Nanobody edits against a Streptomyces N-acetyltransferase

The starting design was a 123-residue nanobody (VHH) set against the strands and adjoining loops of a Streptomyces N-acetyltransferase. All structures and binding effects described here were computed, not measured.

Target: MWAEGYPGVADVAVAGRVVRRWVEDGDPGVFGAYEIRLLGSDLAIGGIGFHGPPDEIGVVTVGYGLVPSERGKGYASEALRALVEAARRAGASGVKGDADLDNPPSHRVMEAAGMRCVAEDDKLRHFYLGL

Starting design: QVQLVETGGGLVQAGGSLRLSCAASGSLSSLWNVGWFRQAPGKEREFVATIFIGTGGTYYADSVKGRFTISRDNGKNMVYLQMHSLKPEDTAIYYCAAARRFAFRAAEDYDYWGQGTQVTVSS

A model of the two together, with the target as the first chain:
Amino acid sequence: MWAEGYPGVADVAVAGRVVRRWVEDGDPGVFGAYEIRLLGSDLAIGGIGFHGPPDEIGVVTVGYGLVPSERGKGYASEALRALVEAARRAGASGVKGDADLDNPPSHRVMEAAGMRCVAEDDKLRHFYLGL
Amino acid sequence: QVQLVETGGGLVQAGGSLRLSCAASGSLSSLWNVGWFRQAPGKEREFVATIFIGTGGTYYADSVKGRFTISRDNGKNMVYLQMHSLKPEDTAIYYCAAARRFAFRAAEDYDYWGQGTQVTVSS
Repeated sequence: MWAEGYPGVADVAVAGRVVRRWVEDGDPGVFGAYEIRLLGSDLAIGGIGFHGPPDEIGVVTVGYGLVPSERGKGYASEALRALVEAARRAGASGVKGDADLDNPPSHRVMEAAGMRCVAEDDKLRHFYLGL
Repeated sequence: QVQLVETGGGLVQAGGSLRLSCAASGSLSSLWNVGWFRQAPGKEREFVATIFIGTGGTYYADSVKGRFTISRDNGKNMVYLQMHSLKPEDTAIYYCAAARRFAFRAAEDYDYWGQGTQVTVSS
């Protein structure tokens, strides 16, 4: 539940087991950063968001992080799916993200959100989803 | 590799103000976040504030919200922490930290750290 008097009242999206709650002061619009919270307990378990507004061709960059104890439970992919849908509703043309080559869990999170690996270099896999 | 240098620490009376500065050795545009953490004697390092370089958005720990303001000057590759209404419990070493990818309030997500600057608030 919301604490009275918080500046920049957070946007709560209820989907499955997690919600996202925007964390920036003021109103950053859709393309800002959010806190991931467990539904029910309201326990903050990480963050997720956009690096910035859509680029010149309408593509946004996403990123996320969870506390170690809450990884591997599907929470990140659930939150990322909701973020992708928010980007779609706001008119973005695509979503991109990257992950280290030696980070298969992050690859799986990107894929579970519907993104596909479209490129790989000596350090990163690059994921994309057309909207 | 990004180097970070904090300045502006010092001794101040309770209720006073200080502004901390963090100079980055390269363009802020290569970073996702720049933030401030603090560590009081005998305590673990705790999150204070962060600014998201791409959006300019900010986030604060509850203990400092309304009293501290984080900001940036992209032209000078500087991040600032303006502190008002300082309390003795704000006494700590303050560290500037920066991240290449999404970071929030966990110190483990930040890749680069400054040496720290001491803030002492006398009662």

Residues are numbered sequentially along each chain, not by an antibody scheme. In the binder's CDR1, Trp32 lay against target His51 and Thr61 to Gly63. In CDR2, Phe52 touched target Glu24 and Ala33, Thr58 made a backbone hydrogen bond with Asp25, and Tyr59 met Val23. In CDR3, Phe102 and Phe104 rested on the strands, while Arg101 and Arg105 formed salt bridges with target Asp100 and Glu35, respectively. Each candidate was made from the best design so far, the incumbent, and compared with it. All edits were to the binder.

(1) W32F and F104P changed the tryptophan beside target His51 and the phenylalanine on target Val23 and Glu35. The candidate was predicted to bind far more loosely than the starting design, which remained the incumbent. No reliable pose emerged. Proline removes an aromatic ring and constrains the backbone, which may have disturbed CDR3, but the edits were not separated.

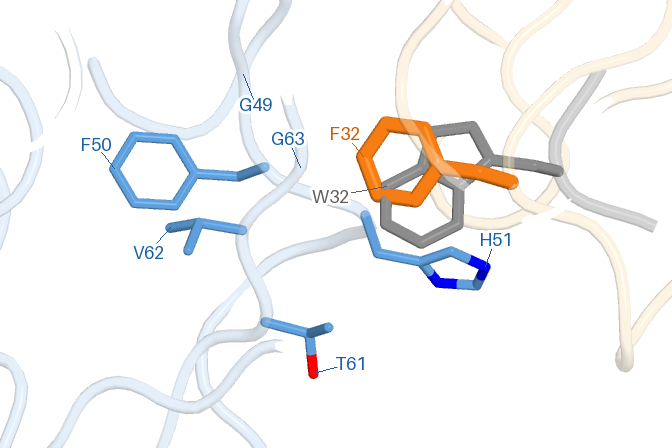
W32F near target Phe50, His51 and Val62, with the old side chain gray, the new one orange and target residues blue. In every panel, a dashed line is a polar contact in that particular model; only those that persist from model to model count as bonds in the text.

(2) T55H replaced a CDR2 threonine that only grazed target Glu24, Phe31 and Phe50 to Gly52. Predicted affinity rose, and the candidate became the incumbent. His55 lay against target Gly32, His51 and Gly52, hydrogen-bonded to the Phe50 backbone, and made a backbone-to-backbone hydrogen bond with His51. Its flat, polar ring probably suited a patch where glycines leave the main chain exposed.

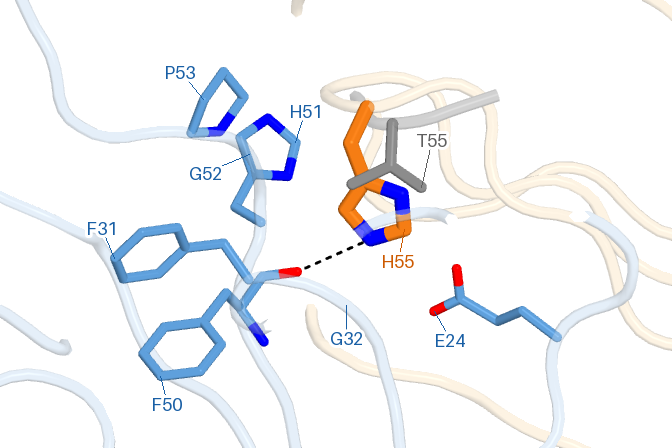
T55H with target Gly32, Phe50, His51 and Gly52.

(3) F102W enlarged the CDR3 ring covering target Ala33, Gly47 to Gly49, Gly63 and Tyr64. With this edit the binder was expected to underperform the incumbent, and it was dropped. Trp102 touched the same residues, so the contacts did not explain the loss. The site may simply have been sized for phenylalanine.

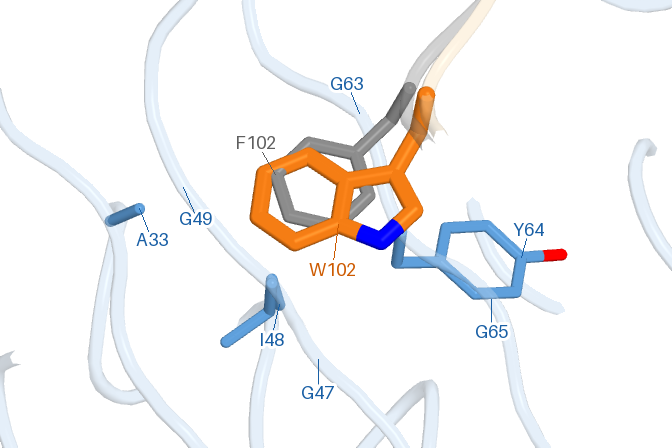
F102W with target Ala33, Gly47 to Gly49 and Tyr64.

(4) W32F and R105F altered the tryptophan on target Phe50, His51 and Thr61 to Gly63, and an arginine that by now scarcely reached target Glu35. Modelled engagement of the target improved, and both edits joined His55 in the incumbent. Phe105 found target Val67, while Phe32 kept Phe50, His51 and Val62, and binder His55 stopped packing against His51. Trading a little-used charge for a hydrophobic contact plausibly helped, although neither edit was isolated.

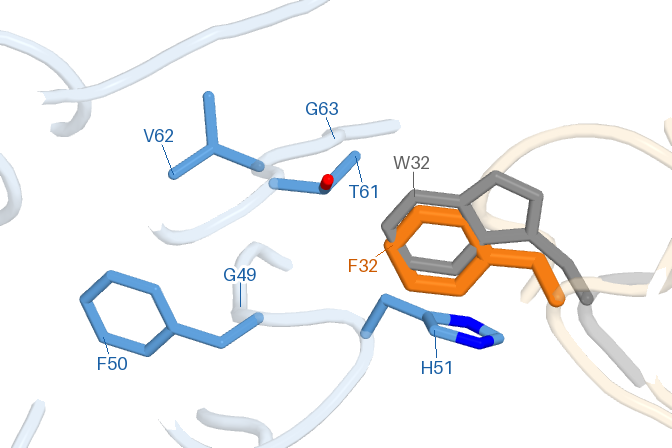
W32F with target Phe50, His51 and Thr61 to Gly63.

(5) F52L and F105L put leucines in place of the rings on target Ala33 and Val67, respectively. Computed affinity fell, and neither edit was kept. Leu105 still met Val67, but Leu52 only brushed Ala33 and Phe50, and the pose shifted. New contacts, including a salt bridge from binder Arg100 to target Asp121, evidently did not compensate. Binder Phe102 lost Gly49 and Phe104 lost Glu35, suggesting that one or both rings had helped seat CDR3.

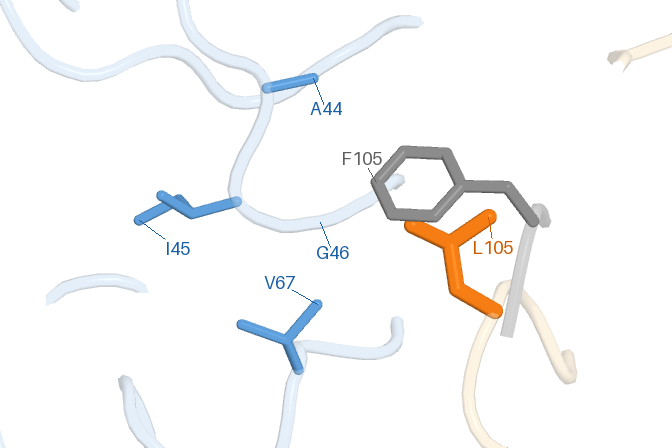
F105L with target Ala44, Ile45, Gly46 and Val67.

(6) S29Q lengthened a CDR1 residue at the fringe of target His51, and F102Y added a hydroxyl to the ring over target Gly47 to Gly49. The candidate was modelled as binding much more loosely and was discarded. Gln29 remained peripheral, and Tyr102 kept the ring's contacts while adding a hydrogen bond to the target Ile48 backbone. Binder Phe32 traded Phe50 for Thr61. These changes did not account for so large a loss, and neither edit could be singled out.

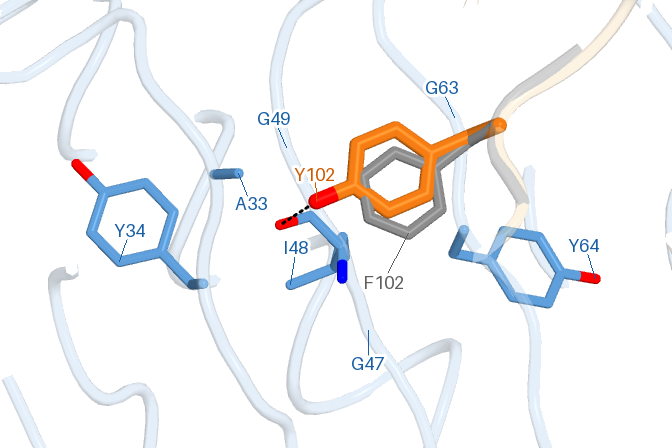
F102Y with target Ala33, Gly47 to Gly49 and Tyr64.

(7) F32W restored tryptophan in place of the ring on target Phe50, His51 and Val62, and G56S changed a CDR2 glycine with no steady target contact. Binding was predicted to be tighter, and the incumbent now carried Trp32, His55, Ser56 and Phe105. Trp32 regained target Thr61 and Gly63, Ser56 lightly touched Asp25, and His55 lost its backbone hydrogen bond with His51. The broader indole was a plausible source of the gain, but the serine may have contributed.

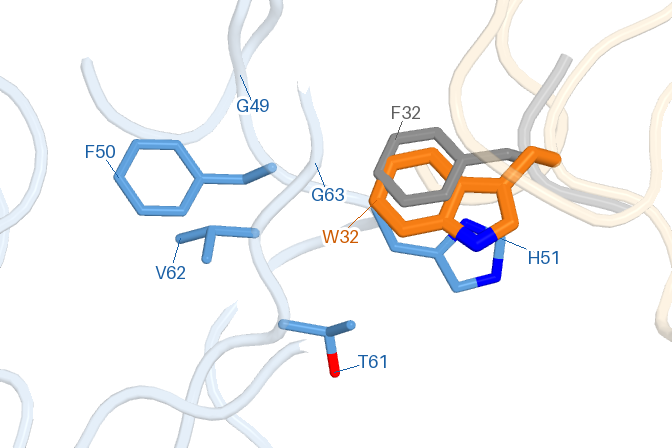
F32W with target Phe50, His51 and Thr61 to Gly63.

(8) W32L substituted a branched aliphatic side chain for the indole spanning target Phe50, His51 and Thr61 to Gly63. Predicted affinity dropped sharply, and the incumbent stood. The binder no longer had a dependable pose. Since phenylalanine had been workable here in candidate 4, the patch appeared to need a flat aromatic face.

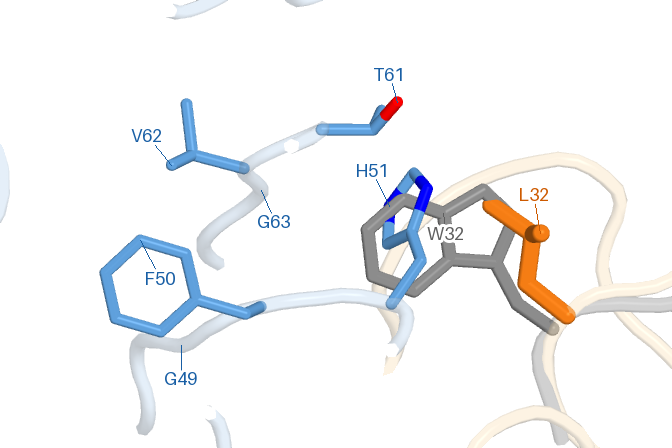
W32L with target Phe50, His51 and Val62.

(9) W32L was paired with F105M, which replaced the ring now lying on target Ile45, Gly46 and Val67. With both edits the binder was expected to fall far short of the incumbent, and neither was retained. Again no pose could be trusted. W32L alone had done the same, so little was learned about methionine.

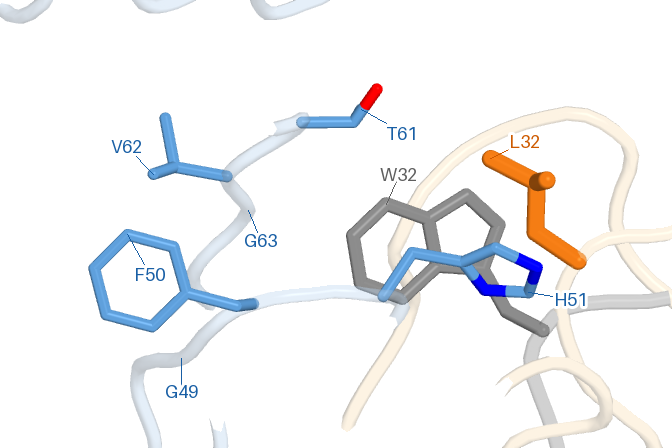
W32L with target Gly49 to His51 and Thr61 to Gly63.

(10) F104I changed the ring on target Glu35, Gly46 and Gly47, and E108D shortened a CDR3 glutamate that touched target Pro68 and formed a salt bridge with Arg71. Computed engagement declined, and the pair was set aside. Ile104 kept only Gly47, and Asp108 made no lasting contact. Both side chains probably lacked the reach of the originals, though their shares of the loss were unresolved.

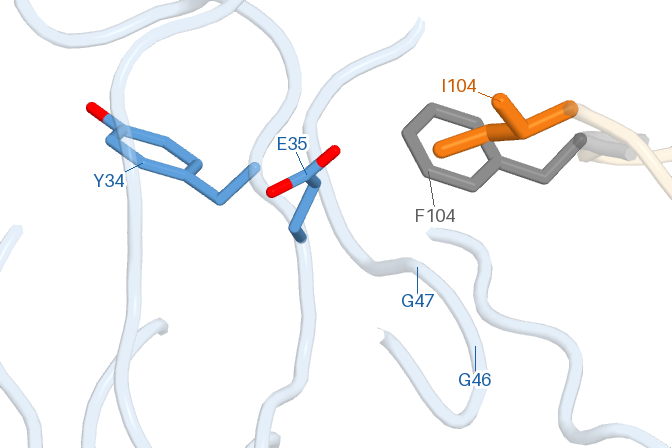
F104I with target Glu35, Gly46 and Gly47.

(11) F105L alone replaced the ring on target Ile45, Gly46 and Val67. Modelled affinity fell, and Phe105 stayed. Leu105 only skimmed target Ala44 and Val67, the pose moved, and binder Phe104 lost Glu35, as in candidate 5. Hydrophobicity by itself was apparently not enough to fill this site.

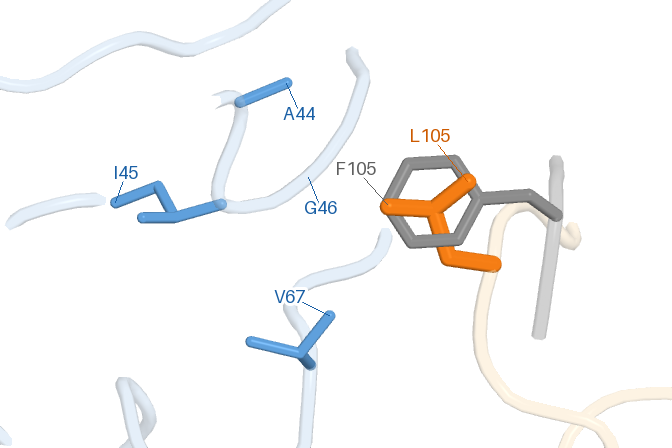
F105L with target Ala44 to Gly46 and Val67.

(12) F105Y added a hydroxyl to that same ring on target Ile45, Gly46 and Val67. The candidate was predicted to bind more loosely and was not kept. Tyr105 made only glancing contact with target Glu35 and Ala44 to Gly46, and binder Glu108 lost its salt bridge with Arg71. The hydroxyl probably kept the ring from settling on this largely nonpolar patch.

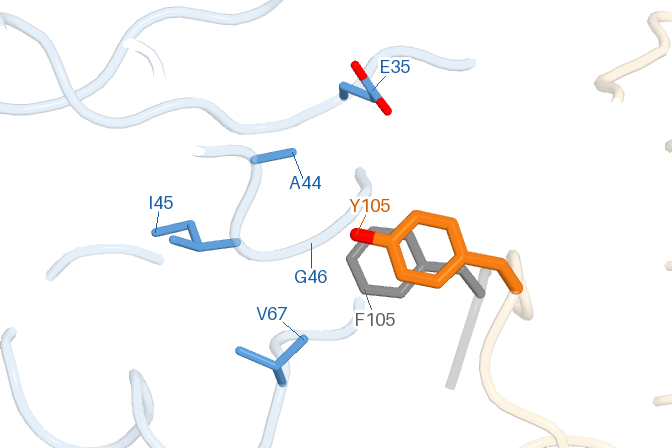
F105Y with target Glu35, Ala44 to Gly46 and Val67.

(13) F52G removed the CDR2 side chain resting on target Ala33. The model indicated far looser binding, and the incumbent was unchanged. Gly52 made no steady contact, binder His55 lost target Gly52 and its hydrogen bond to Phe50, and binder Phe105 lost Ile45. Contacts appeared elsewhere, including with target Trp22. Despite its small footprint, Phe52 probably supported the surrounding loops, which glycine's flexibility may have further loosened.

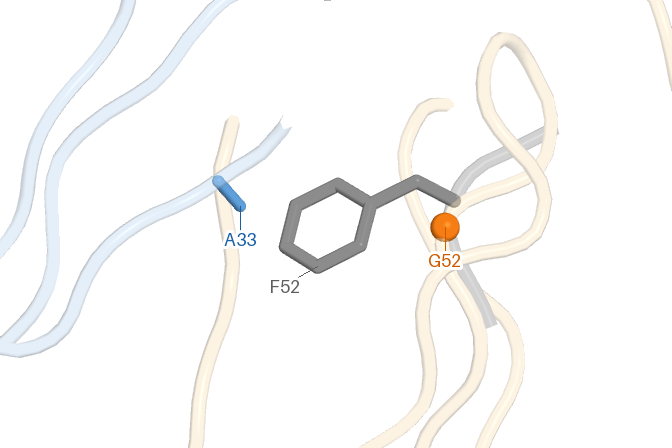
F52G with target Ala33.

(14) G57Y and Y59D changed a CDR2 glycine just touching target Val23 and a tyrosine that now packed against and hydrogen-bonded to target Glu35. The predicted loss of affinity was large, and both were rejected. Tyr57 met target Arg21, Val23 and Ala33, and Asp59 formed a salt bridge with Arg21. However, binder His55 lost Pro28 and Gly52, and Glu108 lost its bridge to Arg71. The new contacts seemed to come at the expense of established ones.

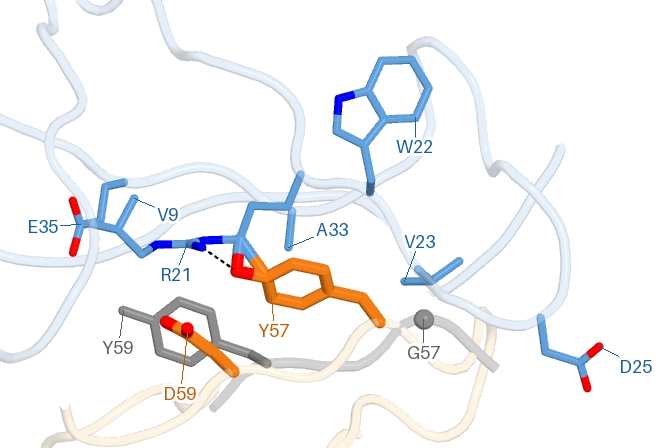
G57Y and Y59D with target Arg21, Val23, Ala33 and Glu35.

(15) W32L was combined with H55E, replacing the tryptophan beside target His51 and the histidine that lay on target Pro28, Gly32 and Gly52 and hydrogen-bonded to Phe50. The binder was expected to trail the incumbent badly, and the edits were dropped. No credible pose was found. As W32L sufficed for that result, the effect of Glu55 remained unknown.

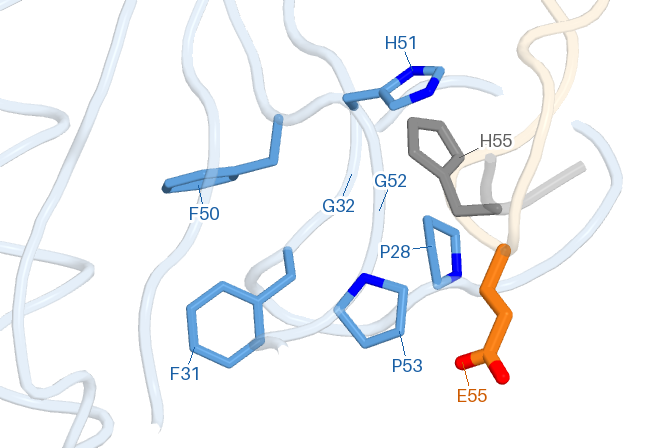
H55E, laid onto the incumbent's pose, with target Pro28, Gly32, Phe50 and Gly52.

(16) F105I replaced the ring on target Ile45, Gly46 and Val67, and D109E lengthened a CDR3 aspartate at the edge of target Gly65 and Arg71. Predicted engagement worsened, and neither edit was carried forward. Ile105 had no steady contact, and Glu109 merely grazed Gly65 and Leu66. The loss was consistent with a preference for phenylalanine at 105, although Glu109 could have played a part.

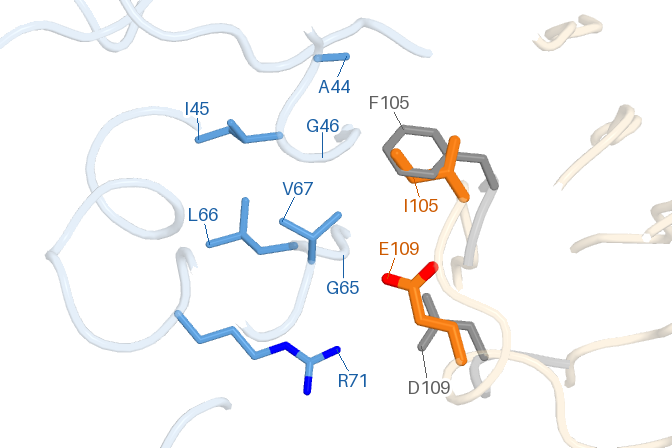
F105I and D109E with target Ile45, Gly65, Val67 and Arg71.

(17) H55T and R105 restored by F105R returned both positions to their starting residues, replacing the histidine bonded to target Phe50 and the ring on target Ile45, Gly46 and Val67. Computed affinity fell steeply, and the incumbent was retained. Thr55 touched target Pro28 and hydrogen-bonded to Glu24, and Arg105 formed a salt bridge with Glu35. These interactions were apparently poor substitutes for the rings. The candidate still carried Ser56, which therefore could not sustain the gains alone.

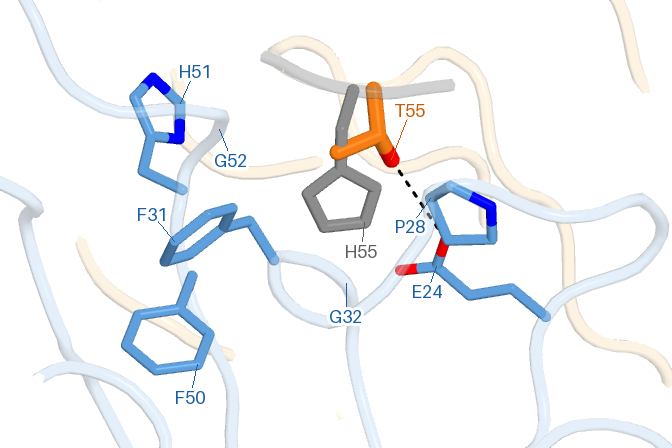
H55T with target Glu24, Pro28, Gly32 and Phe50.

(18) Y59T shortened the tyrosine that packed against and hydrogen-bonded to target Glu35. The candidate was predicted to bind more loosely, and Tyr59 stayed. Thr59 made no sustained contact, and the pose shifted. Threonine offered a hydroxyl but probably could not carry it far enough to reach Glu35.

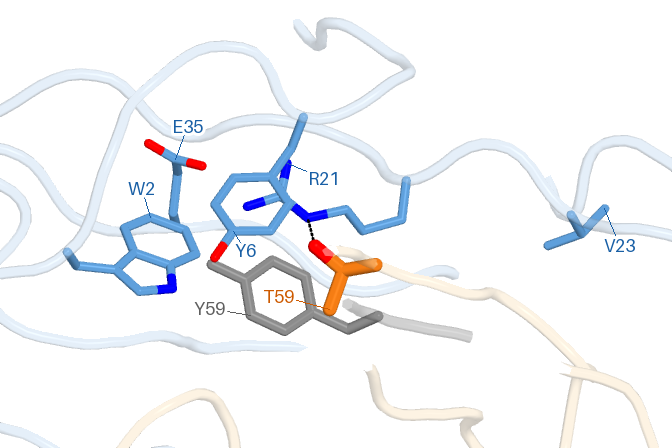
Y59T with target Arg21, Val23 and Glu35.

The best design was candidate 7, which differed from the start by T55H, G56S and R105F. It was predicted to bind far better than the starting design, with moderate confidence in the modelled interface.

Final design: QVQLVETGGGLVQAGGSLRLSCAASGSLSSLWNVGWFRQAPGKEREFVATIFIGHSGTYYADSVKGRFTISRDNGKNMVYLQMHSLKPEDTAIYYCAAARRFAFFAAEDYDYWGQGTQVTVSS

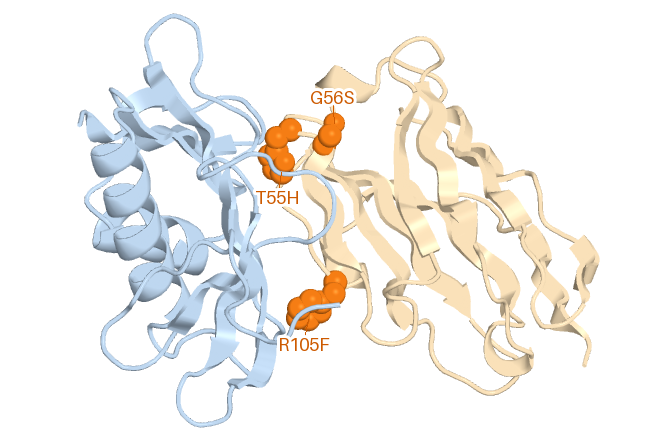
The final complex, with the target pale blue, the binder pale orange and the side chains that differ from the start as orange spheres.

The predictions favored flat rings laid over this target's glycine-rich strands and loops. In CDR1 they favored an aromatic at binder position 32, probably tryptophan, against target Phe50, His51 and Thr61 to Gly63. In CDR2 they favored Phe52 on target Ala33, His55 bonded to the Phe50 backbone, and Tyr59 reaching Glu35. In CDR3 they favored Phe102 over target Gly47 to Gly49, Gly63 and Tyr64, and Phe105 on Ile45, Gly46 and Val67. Binder Phe104 on target Glu35, Gly46 and Gly47, and Glu108 paired with target Arg71, were supported less directly because they were edited only alongside other changes. The salt bridge from binder Arg101 to target Asp100 was present but untested.

The predictions disfavored leucine at 32, glycine at 52, threonine at 59, tryptophan at 102, and leucine or tyrosine at 105. They also gave no advantage to candidates that gained a salt bridge while giving up established ring packing.